Side-chain swaps in a nanobody against a RelE/ParE family toxin

Our target was a type II toxin-antitoxin system RelE/ParE family toxin from a Terriglobia bacterium: MSRYSVSPQAVDDLFEIWRLIARDDEEVADRVESEFYELFDTLGRMPGLGHQRSDLTRNKVLFFPLYSYLIVYQPGVNPIRIVTIIHGRRNVKRVLKERL

Our starting binder was this nanobody: QVQLQESGGGLVQSGGSLRLSCAASRNFSGGLPMGWYRQAPGNQRELVASISLNGKTYYVDSVKGRFTISRDIAENTVYLQMNSLNPEDTAVYYCKGRDIRGSGLRRYWGKGTQVTVSS

Folding the sequences together gives this model.
Amino acid sequence: MSRYSVSPQAVDDLFEIWRLIARDDEEVADRVESEFYELFDTLGRMPGLGHQRSDLTRNKVLFFPLYSYLIVYQPGVNPIRIVTIIHGRRNVKRVLKERL
Amino acid sequence: QVQLQESGGGLVQSGGSLRLSCAASRNFSGGLPMGWYRQAPGNQRELVASISLNGKTYYVDSVKGRFTISRDIAENTVYLQMNSLNPEDTAVYYCKGRDIRGSGLRRYWGKGTQVTVSS
Repeated sequence: MSRYSVSPQAVDDLFEIWRLIARDDEEVADRVESEFYELFDTLGRMPGLGHQRSDLTRNKVLFFPLYSYLIVYQPGVNPIRIVTIIHGRRNVKRVLKERL
Repeated sequence: QVQLQESGGGLVQSGGSLRLSCAASRNFSGGLPMGWYRQAPGNQRELVASISLNGKTYYVDSVKGRFTISRDIAENTVYLQMNSLNPEDTAVYYCKGRDIRGSGLRRYWGKGTQVTVSS
């Protein structure tokens, strides 16, 4: 039924994001969490919305930004798969080697 | 709709232990984090512990080493083992769950279970 699946790694990434925001304001943390899932549904409806980053990885994934984060997903499966979410300030290429 | 039911609260002496359970009625969110929160009178509700499907856990500093969260995915149940309790742990304990229904994220709270720790 859902247009997307969320990998265990991405679930953990989302919880970390939620927890960091919730230290200041749990309602904001919940809203941001909901925005991620709403965006996942949008990507499931339109899998091509993200963009390739061959400079970051050879894997068949697309990237889509939300706030300071990059959503990494596999568009070529049904439902699409949310693989990981990475803070843009990190070394994204290195993180992807560990997670892809 | 998922309903969450907490149990296992009660009155216990300082230094004692309690085990809380949170059973989900159906459609348990197997991959999404579940957690325990608590609220003492006059305070905001605070996260105490959470657990993901792959067993990754988080604890607030005040309970680390004393509390253990676990889950039984097959039974749709999350547990909180509370050891070395002290009066500061007195609160209503709530279970929170998350579920994806259709395209959206939904959040569910239990009704709470009282934990009272006497000196």

The site was a largely helical face of the toxin, with a hydrophobic patch at Val11, Phe15 and Trp18, an acidic stretch at Glu26, Asp30 and Glu33, and Tyr37 just beyond. Every structure and effect here came from prediction, and none was confirmed by experiment.

Numbering runs sequentially along each chain, without an antibody scheme. Swapped residues always belong to the binder, and the partners they touch belong to the target. Each mutant was built on, and compared with, the best design so far, which we call the template.

Mutant 1. We began with p.Leu32Ile and p.Leu105Pro. Leu32, in CDR1, only grazed target Val11 and Tyr37, while Leu105, in CDR3, rested on Glu33 and Tyr37. In this mutant, the predicted hold on the target was far weaker. No reliable binding arrangement emerged. Proline restricts the backbone and may have distorted CDR3, though the isoleucine could have shared the blame.

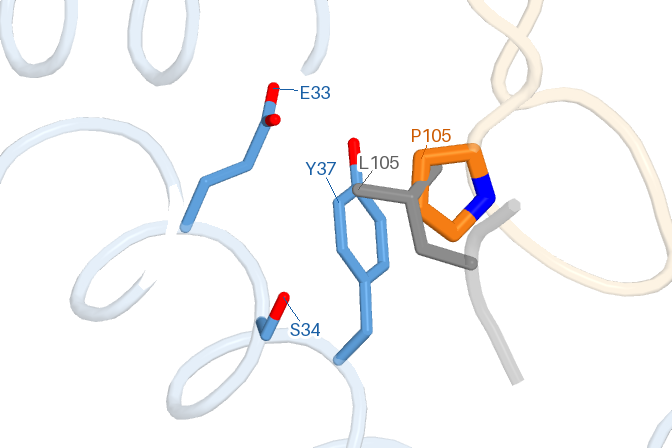
The p.Leu105Pro swap near target Glu33, Ser34 and Tyr37, with the old side chain gray, the new one orange and target residues blue. Here and below, any dashes link polar atoms that lie close in one sampled model; some don't hold up in repeat predictions, and the text doesn't count them.

Mutant 2. Next came p.Pro33Arg in CDR1 and p.Asn54Leu in CDR2. Pro33 lay against target Val11 and Phe15, and Asn54 hydrogen-bonded to Asp12. With both swaps, recognition was predicted to improve greatly, and this became the template. Arg33 lay along Phe15 and Trp18 and formed salt bridges with Asp30 and Glu33, while Leu54 covered Pro8 and Val11. Arginine's greasy stem and charged tip plausibly suited this border between aromatic and acidic surfaces, but the gain belonged to the pair.

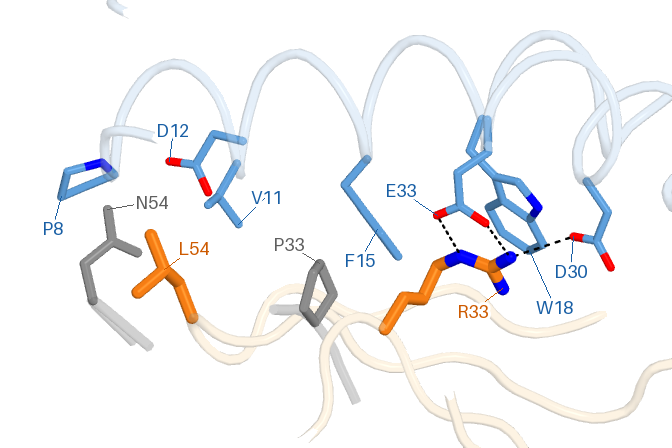
The p.Pro33Arg and p.Asn54Leu swaps with target Pro8, Val11, Asp12, Phe15, Trp18, Asp30 and Glu33.

Mutant 3. Here we had p.Tyr58Leu and p.Leu105Met. Tyr58, in CDR2, spanned target Phe15, Trp18 and Arg19, and Leu105 now touched Ser34 and Tyr37. This binder was a much weaker predicted hit than the template. Leu58 reached only Trp18, Met105 moved to Asp30, Arg31 and Ser34, and the nanobody shifted, costing Arg33 its Phe15 and Asp30 contacts. Leucine probably could not cover what the broad ring had.

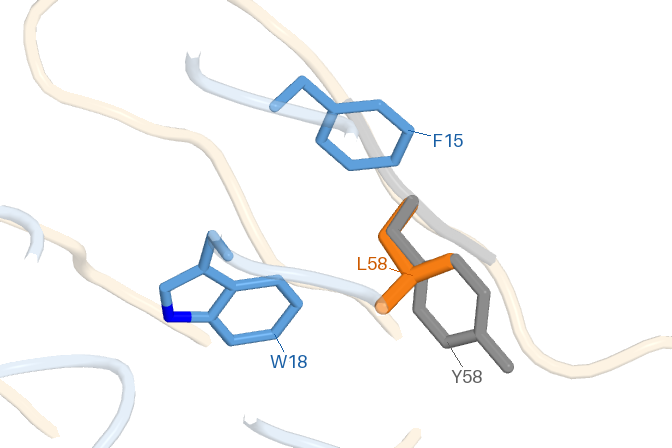
The p.Tyr58Leu swap by target Phe15 and Trp18, with the old binder laid onto the new pose.

Mutant 4. This one combined p.Ser52Val and p.Ser103Asn. Ser52, in CDR2, sat against target Phe15, and Ser103, in CDR3, merely brushed Arg3 and Asp41. The pair seemed to hurt modelled binding badly. Val52 touched both Val11 and Phe15, Asn103 stayed peripheral, and the binder's framework Tyr37 lost its packing on Glu26. The contacts did not explain so large a drop.

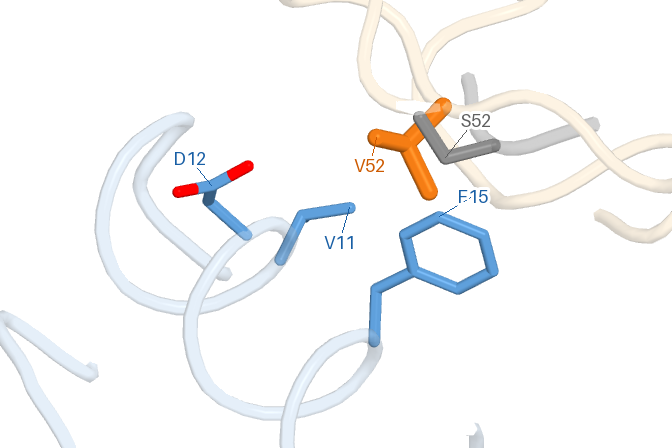
The p.Ser52Val swap beside target Val11, Asp12 and Phe15.

Mutant 5. Both p.Ile51Leu and p.Leu54Trp fell in CDR2, where Ile51 skimmed target Phe15 and Leu54 covered Pro8 and Val11. Together they made the nanobody bind worse in the model. Leu51 had no stable partner, while Trp54 reached Val6, Val11 and target Tyr37, hydrogen-bonding to the last. The binder moved and Arg33 left Phe15, so the big ring may have won its contacts by displacing others.

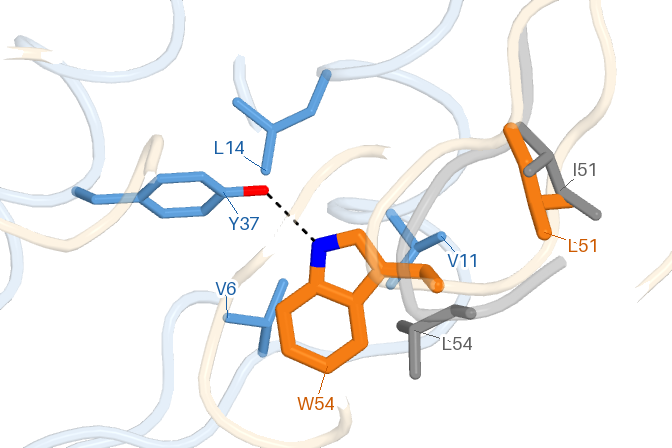
The p.Leu54Trp and p.Ile51Leu swaps with target Val6, Val11, Leu14 and Tyr37, the old binder laid onto the new pose.

Mutant 6. In CDR3 we had p.Arg98Lys and p.Ile100Phe. Arg98 formed salt bridges with target Asp30 and Glu33, and Ile100 leaned on Tyr4 and Tyr37. The combination was strongly unfavorable for predicted binding. Lys98 kept both bridges, and Phe100 lay on Glu33 and Tyr37. Binder Leu32 and Leu105 both lost target Tyr37, and Arg33 lost Asp30, suggesting that the phenyl ring crowded its neighbors.

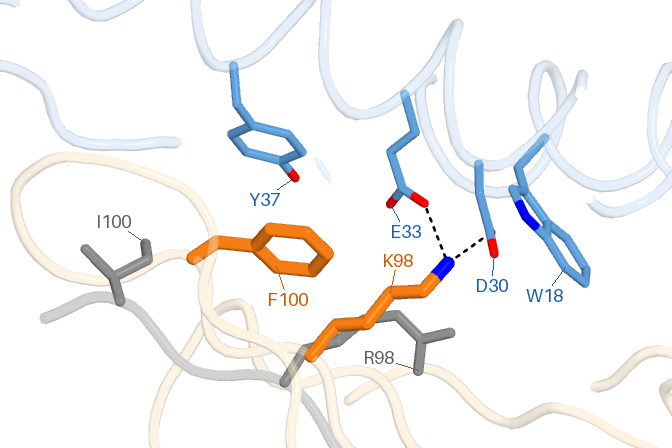
The p.Ile100Phe and p.Arg98Lys swaps with target Trp18, Asp30, Glu33 and Tyr37, the old binder laid onto the new pose.

Mutant 7. Then came p.Arg33Tyr with p.Ser103Leu. Arg33 joined the target's aromatic and acidic patches, whereas Ser103 hardly met Arg3 and Asp41. The mutant's computed hold was far weaker. The model could not place it with confidence. Tyrosine cannot form salt bridges with Asp30 and Glu33, which was a likely cause.

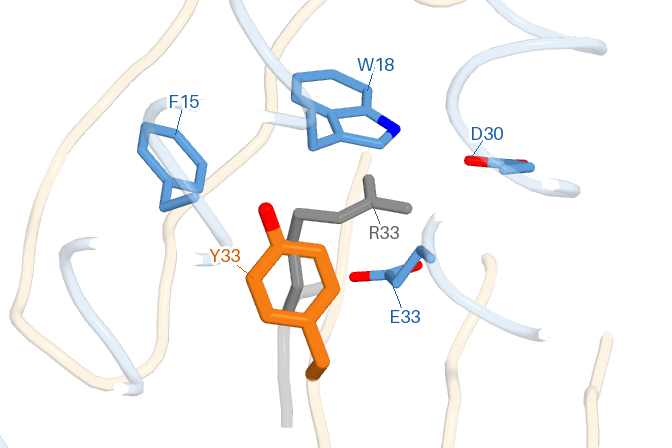
The p.Arg33Tyr swap with target Phe15, Trp18, Asp30 and Glu33, the mutant laid onto the template's pose.

Mutant 8. With p.Ser52Asn and p.Leu53Val, we replaced the serine against target Phe15 and a leucine that grazed Val11. Recognition was predicted to continue about unaltered, and we kept the template. Asn52 retained Phe15 and added a hydrogen bond to Asp12, while Val53 remained marginal. Elsewhere, binder Lys96 gained a bridge to Glu26 as two framework contacts with it went, so gains and losses may have cancelled.

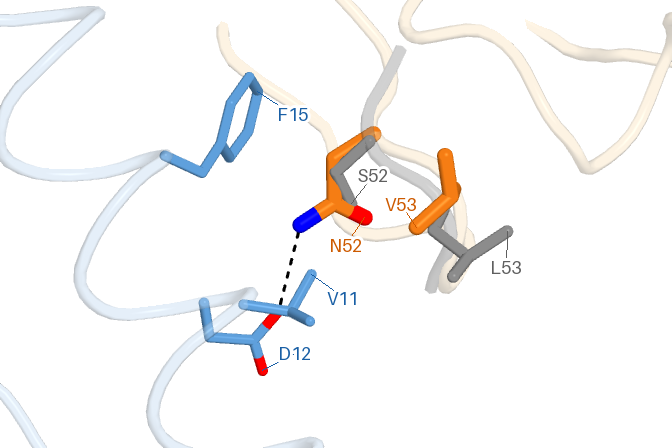
The p.Ser52Asn and p.Leu53Val swaps near target Val11, Asp12 and Phe15.

Mutant 9. The swaps p.Arg98Tyr and p.Ser103Asp replaced the arginine bridging target Asp30 and Glu33 and the serine near Arg3 and Asp41. This was a far weaker hit in the prediction. Tyr98 made a hydrogen bond to Asp30, and Asp103 found no lasting partner. A bulky ring at 98 or an added negative charge near Asp41 might have been responsible.

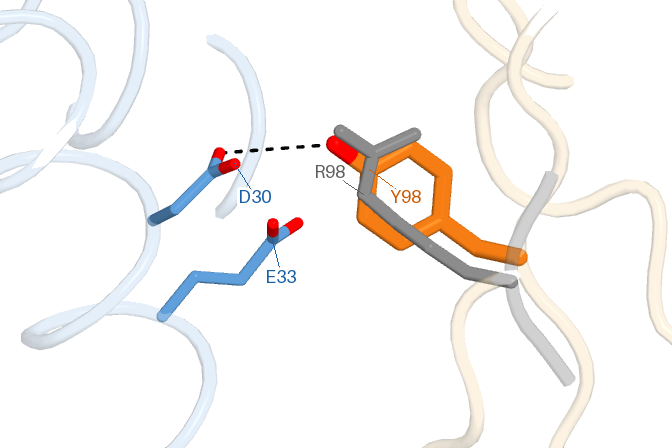
The p.Arg98Tyr swap facing target Asp30 and Glu33.

Mutant 10. Here p.Arg33Pro restored the original proline, alongside p.Ile100Ala. Arg33 had engaged target Phe15, Trp18, Asp30 and Glu33, and Ile100 had touched Tyr4 and Tyr37. The swaps seemed to hurt predicted binding. In a shifted arrangement, Pro33 returned to Val11 and Phe15, and Ala100 kept only Tyr37. Leu54 was still present, so the drop hinted that arginine had contributed to the earlier gain, although the alanine clouded that reading.

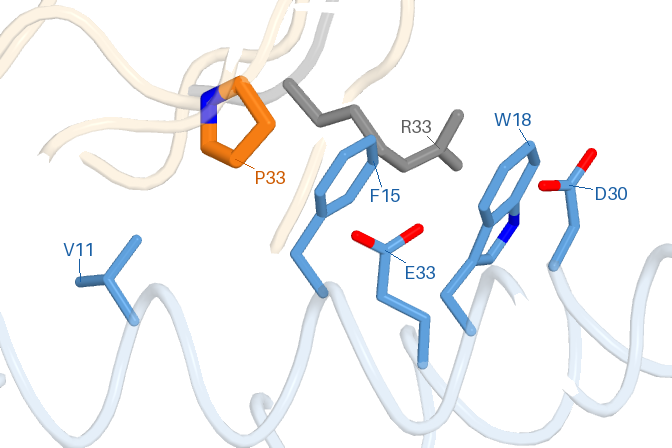
The p.Arg33Pro swap with target Val11, Phe15, Trp18, Asp30 and Glu33.

Mutant 11. We then had p.Arg33Lys and p.Ser52Arg, at two positions that both touched target Phe15, with Arg33 also reaching Trp18 and the acids. They made the nanobody bind far worse by computation. No dependable complex was found. Lysine kept the charge but lacked arginine's flat, many-pronged tip, and a long cation at 52 may have crowded it. We could not separate the two effects.

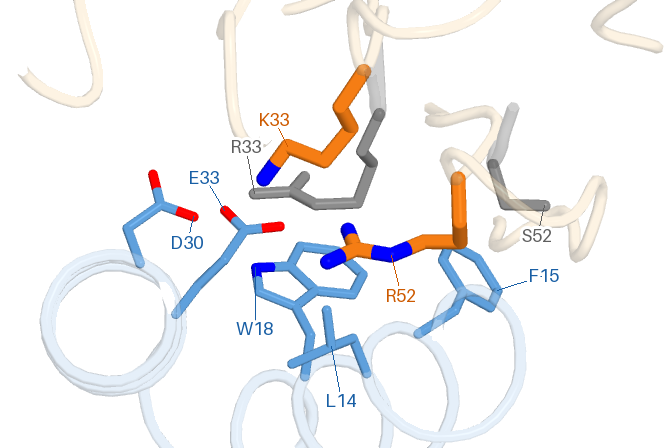
The p.Arg33Lys and p.Ser52Arg swaps with target Leu14, Phe15, Trp18, Asp30 and Glu33, the mutant laid onto the template's pose.

Mutant 12. The swaps p.Ser50Ala and p.Ser52Tyr replaced CDR2 serines resting on target Trp18 and Phe15, respectively. They were highly unfavorable for modelled binding. Ala50 kept Trp18, while Tyr52 lay on both aromatics and hydrogen-bonded to Glu33. Binder Arg33 lost Phe15, so the tyrosine probably competed for space the arginine had been using.

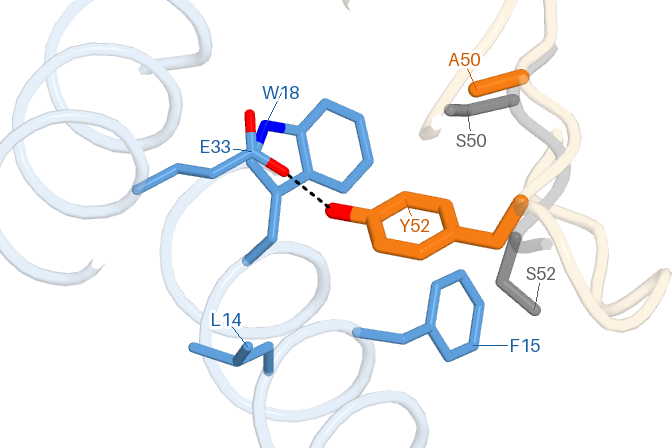
The p.Ser52Tyr and p.Ser50Ala swaps with target Leu14, Phe15, Trp18 and Glu33.

Mutant 13. Next were p.Arg33Trp and p.Ile100Phe, replacing the arginine between the target's aromatics and acids and the isoleucine on its Tyr4 and Tyr37. The predicted hold was much weaker. The binder shifted, with Trp33 touching only Phe15 and Phe100 touching Val11 and Tyr37. Added hydrophobic bulk apparently did not make up for the lost salt bridges.

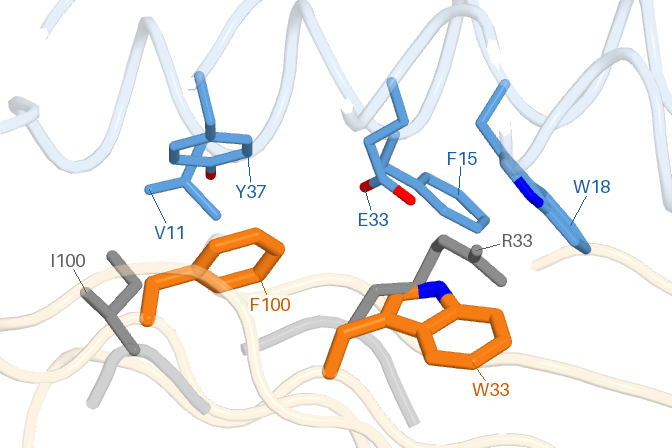
The p.Arg33Trp and p.Ile100Phe swaps with target Val11, Phe15, Trp18, Glu33 and Tyr37, the old binder laid onto the new pose.

Mutant 14. This paired p.Ile51Asn with p.Tyr58Leu. Ile51 scarcely met target Phe15, while Tyr58 covered Phe15, Trp18 and Arg19. Recognition was expected to deteriorate sharply. Asn51 made no consistent contact, Leu58 held only Arg19, and the binder moved again. Losing the ring was a plausible cause, though a polar residue at the usually inward-facing position 51 may also have unsettled CDR2.

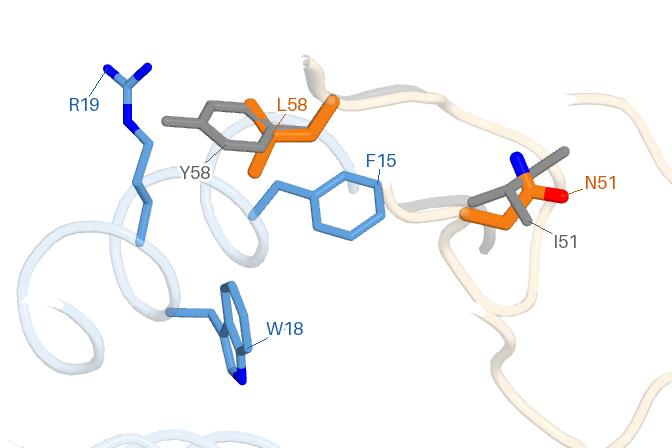
The p.Tyr58Leu and p.Ile51Asn swaps with target Phe15, Trp18 and Arg19, the old binder laid onto the new pose.

Mutant 15. Here were p.Leu32Glu and p.Ser103Tyr. Leu32 now rested on target Tyr37, and Ser103 lay at the rim by Arg3 and Asp41. This binder was a weaker computed hit than the template. Glu32 lost steady contact, while Tyr103 leaned on Arg3. Trading a hydrophobic contact for an acid, near an already acidic face, probably outweighed that addition.

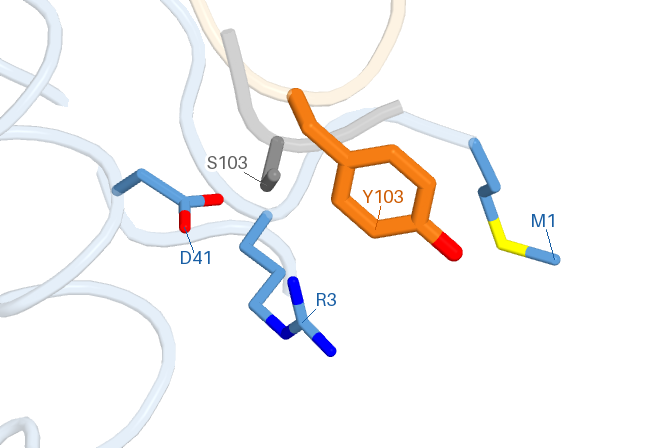
The p.Ser103Tyr swap near target Met1, Arg3 and Asp41.

Mutant 16. The swaps p.Tyr58Val and p.Gly102Asp replaced the ring over target Phe15, Trp18 and Arg19 and a CDR3 glycine with no regular partner. They seemed to hurt predicted binding severely. Val58 kept Phe15 and Trp18 but not Arg19, and Asp102 engaged nothing steadily. The binder slid, and Arg33 lost Phe15 and Asp30. Every replacement of Tyr58 had come with a shift, suggesting that its ring helped seat the nanobody.

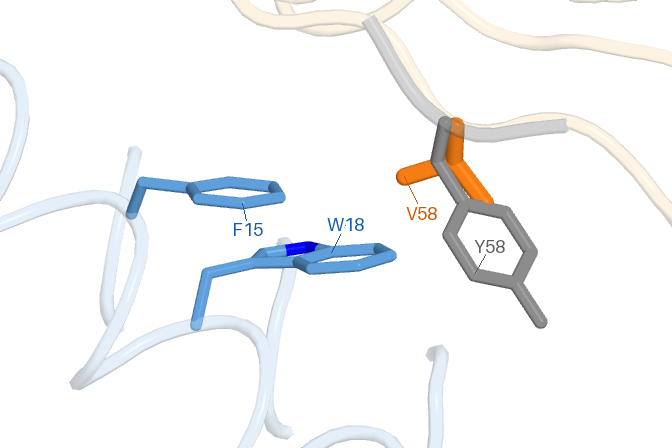
The p.Tyr58Val swap by target Phe15 and Trp18, with the old binder laid onto the new pose.

Mutant 17. Then we had p.Leu53Gly and p.Arg98Gly. Leu53 only brushed target Val11, while Arg98 bridged to Asp30 and Glu33. The swaps made the nanobody bind better in the model, and this became the template. Neither glycine held the target, but binder Lys96 gained a bridge to Glu26, Ser103 settled on Asp41 and Leu105 on Glu33. Ile100 lost Tyr4, and Arg107 lost its hydrogen bond to Ser34. With Arg33 serving the same acids, Arg98 may have been redundant, and either glycine may have let its loop relax.

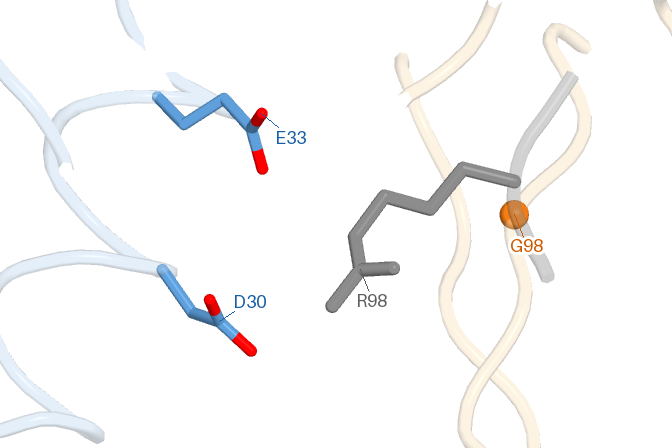
The p.Arg98Gly swap opposite target Asp30 and Glu33.

Mutant 18. On that template, p.Ile51Ala and p.Ser52Ala replaced residues that respectively skimmed and rested on target Phe15. They were unfavorable for predicted binding. The alanines preserved those contacts and binder Lys56 gained a bridge to Glu16, but Leu54 lost Pro8 and Val11, and Lys96 lost Glu26. The isoleucine's bulk or the serine's hydroxyl may have been supporting the shape of CDR2.

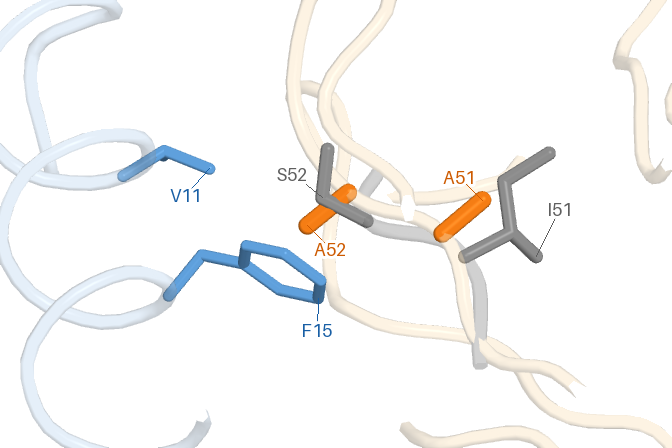
The p.Ser52Ala and p.Ile51Ala swaps near target Val11 and Phe15.

The best design was mutant 17, carrying p.Pro33Arg, p.Leu53Gly, p.Asn54Leu and p.Arg98Gly. Its interface was modelled with confidence, and its predicted binding was far better than the starting nanobody's. Its sequence was: QVQLQESGGGLVQSGGSLRLSCAASRNFSGGLRMGWYRQAPGNQRELVASISGLGKTYYVDSVKGRFTISRDIAENTVYLQMNSLNPEDTAVYYCKGGDIRGSGLRRYWGKGTQVTVSS

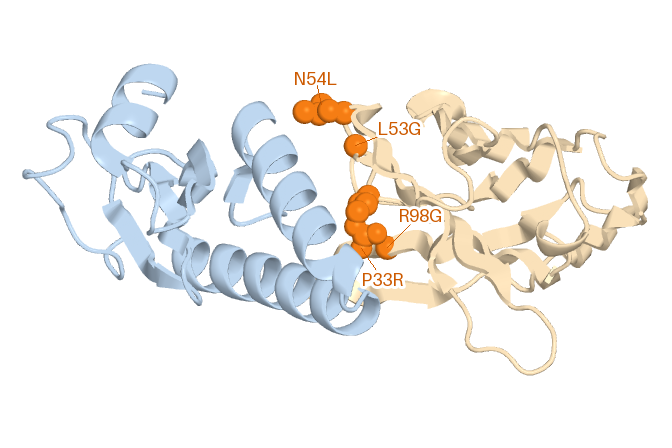
The whole final complex, with the target pale blue, the binder pale orange and side chains that differ from the start as orange spheres.

So what did this target want? Because swaps came in pairs, our lessons about single positions were inferences. The predictions favored arginine at binder position 33, lying across target Phe15 and Trp18 and reaching Asp30 and Glu33. Around it, they favored a broad tyrosine at 58, leucine at 54 over Pro8 and Val11, isoleucine at 51, and a small polar residue at 52. Binder Lys56, Lys96 and Arg107 supplied positive charge for Asp12, Glu26, Asp30 and Glu33, while the aliphatic Leu32, Ile100 and Leu105 gathered around target Tyr37. Positions 53 and 98 needed no side chain, at least when changed together.

The predictions disfavored mutants that replaced Arg33 or Tyr58, put large rings at 52, 54, 98 or 100, or added acids at 32, 102 or 103. Above all, they favored keeping the central contacts seated, since a new contact often came at a neighbor's expense.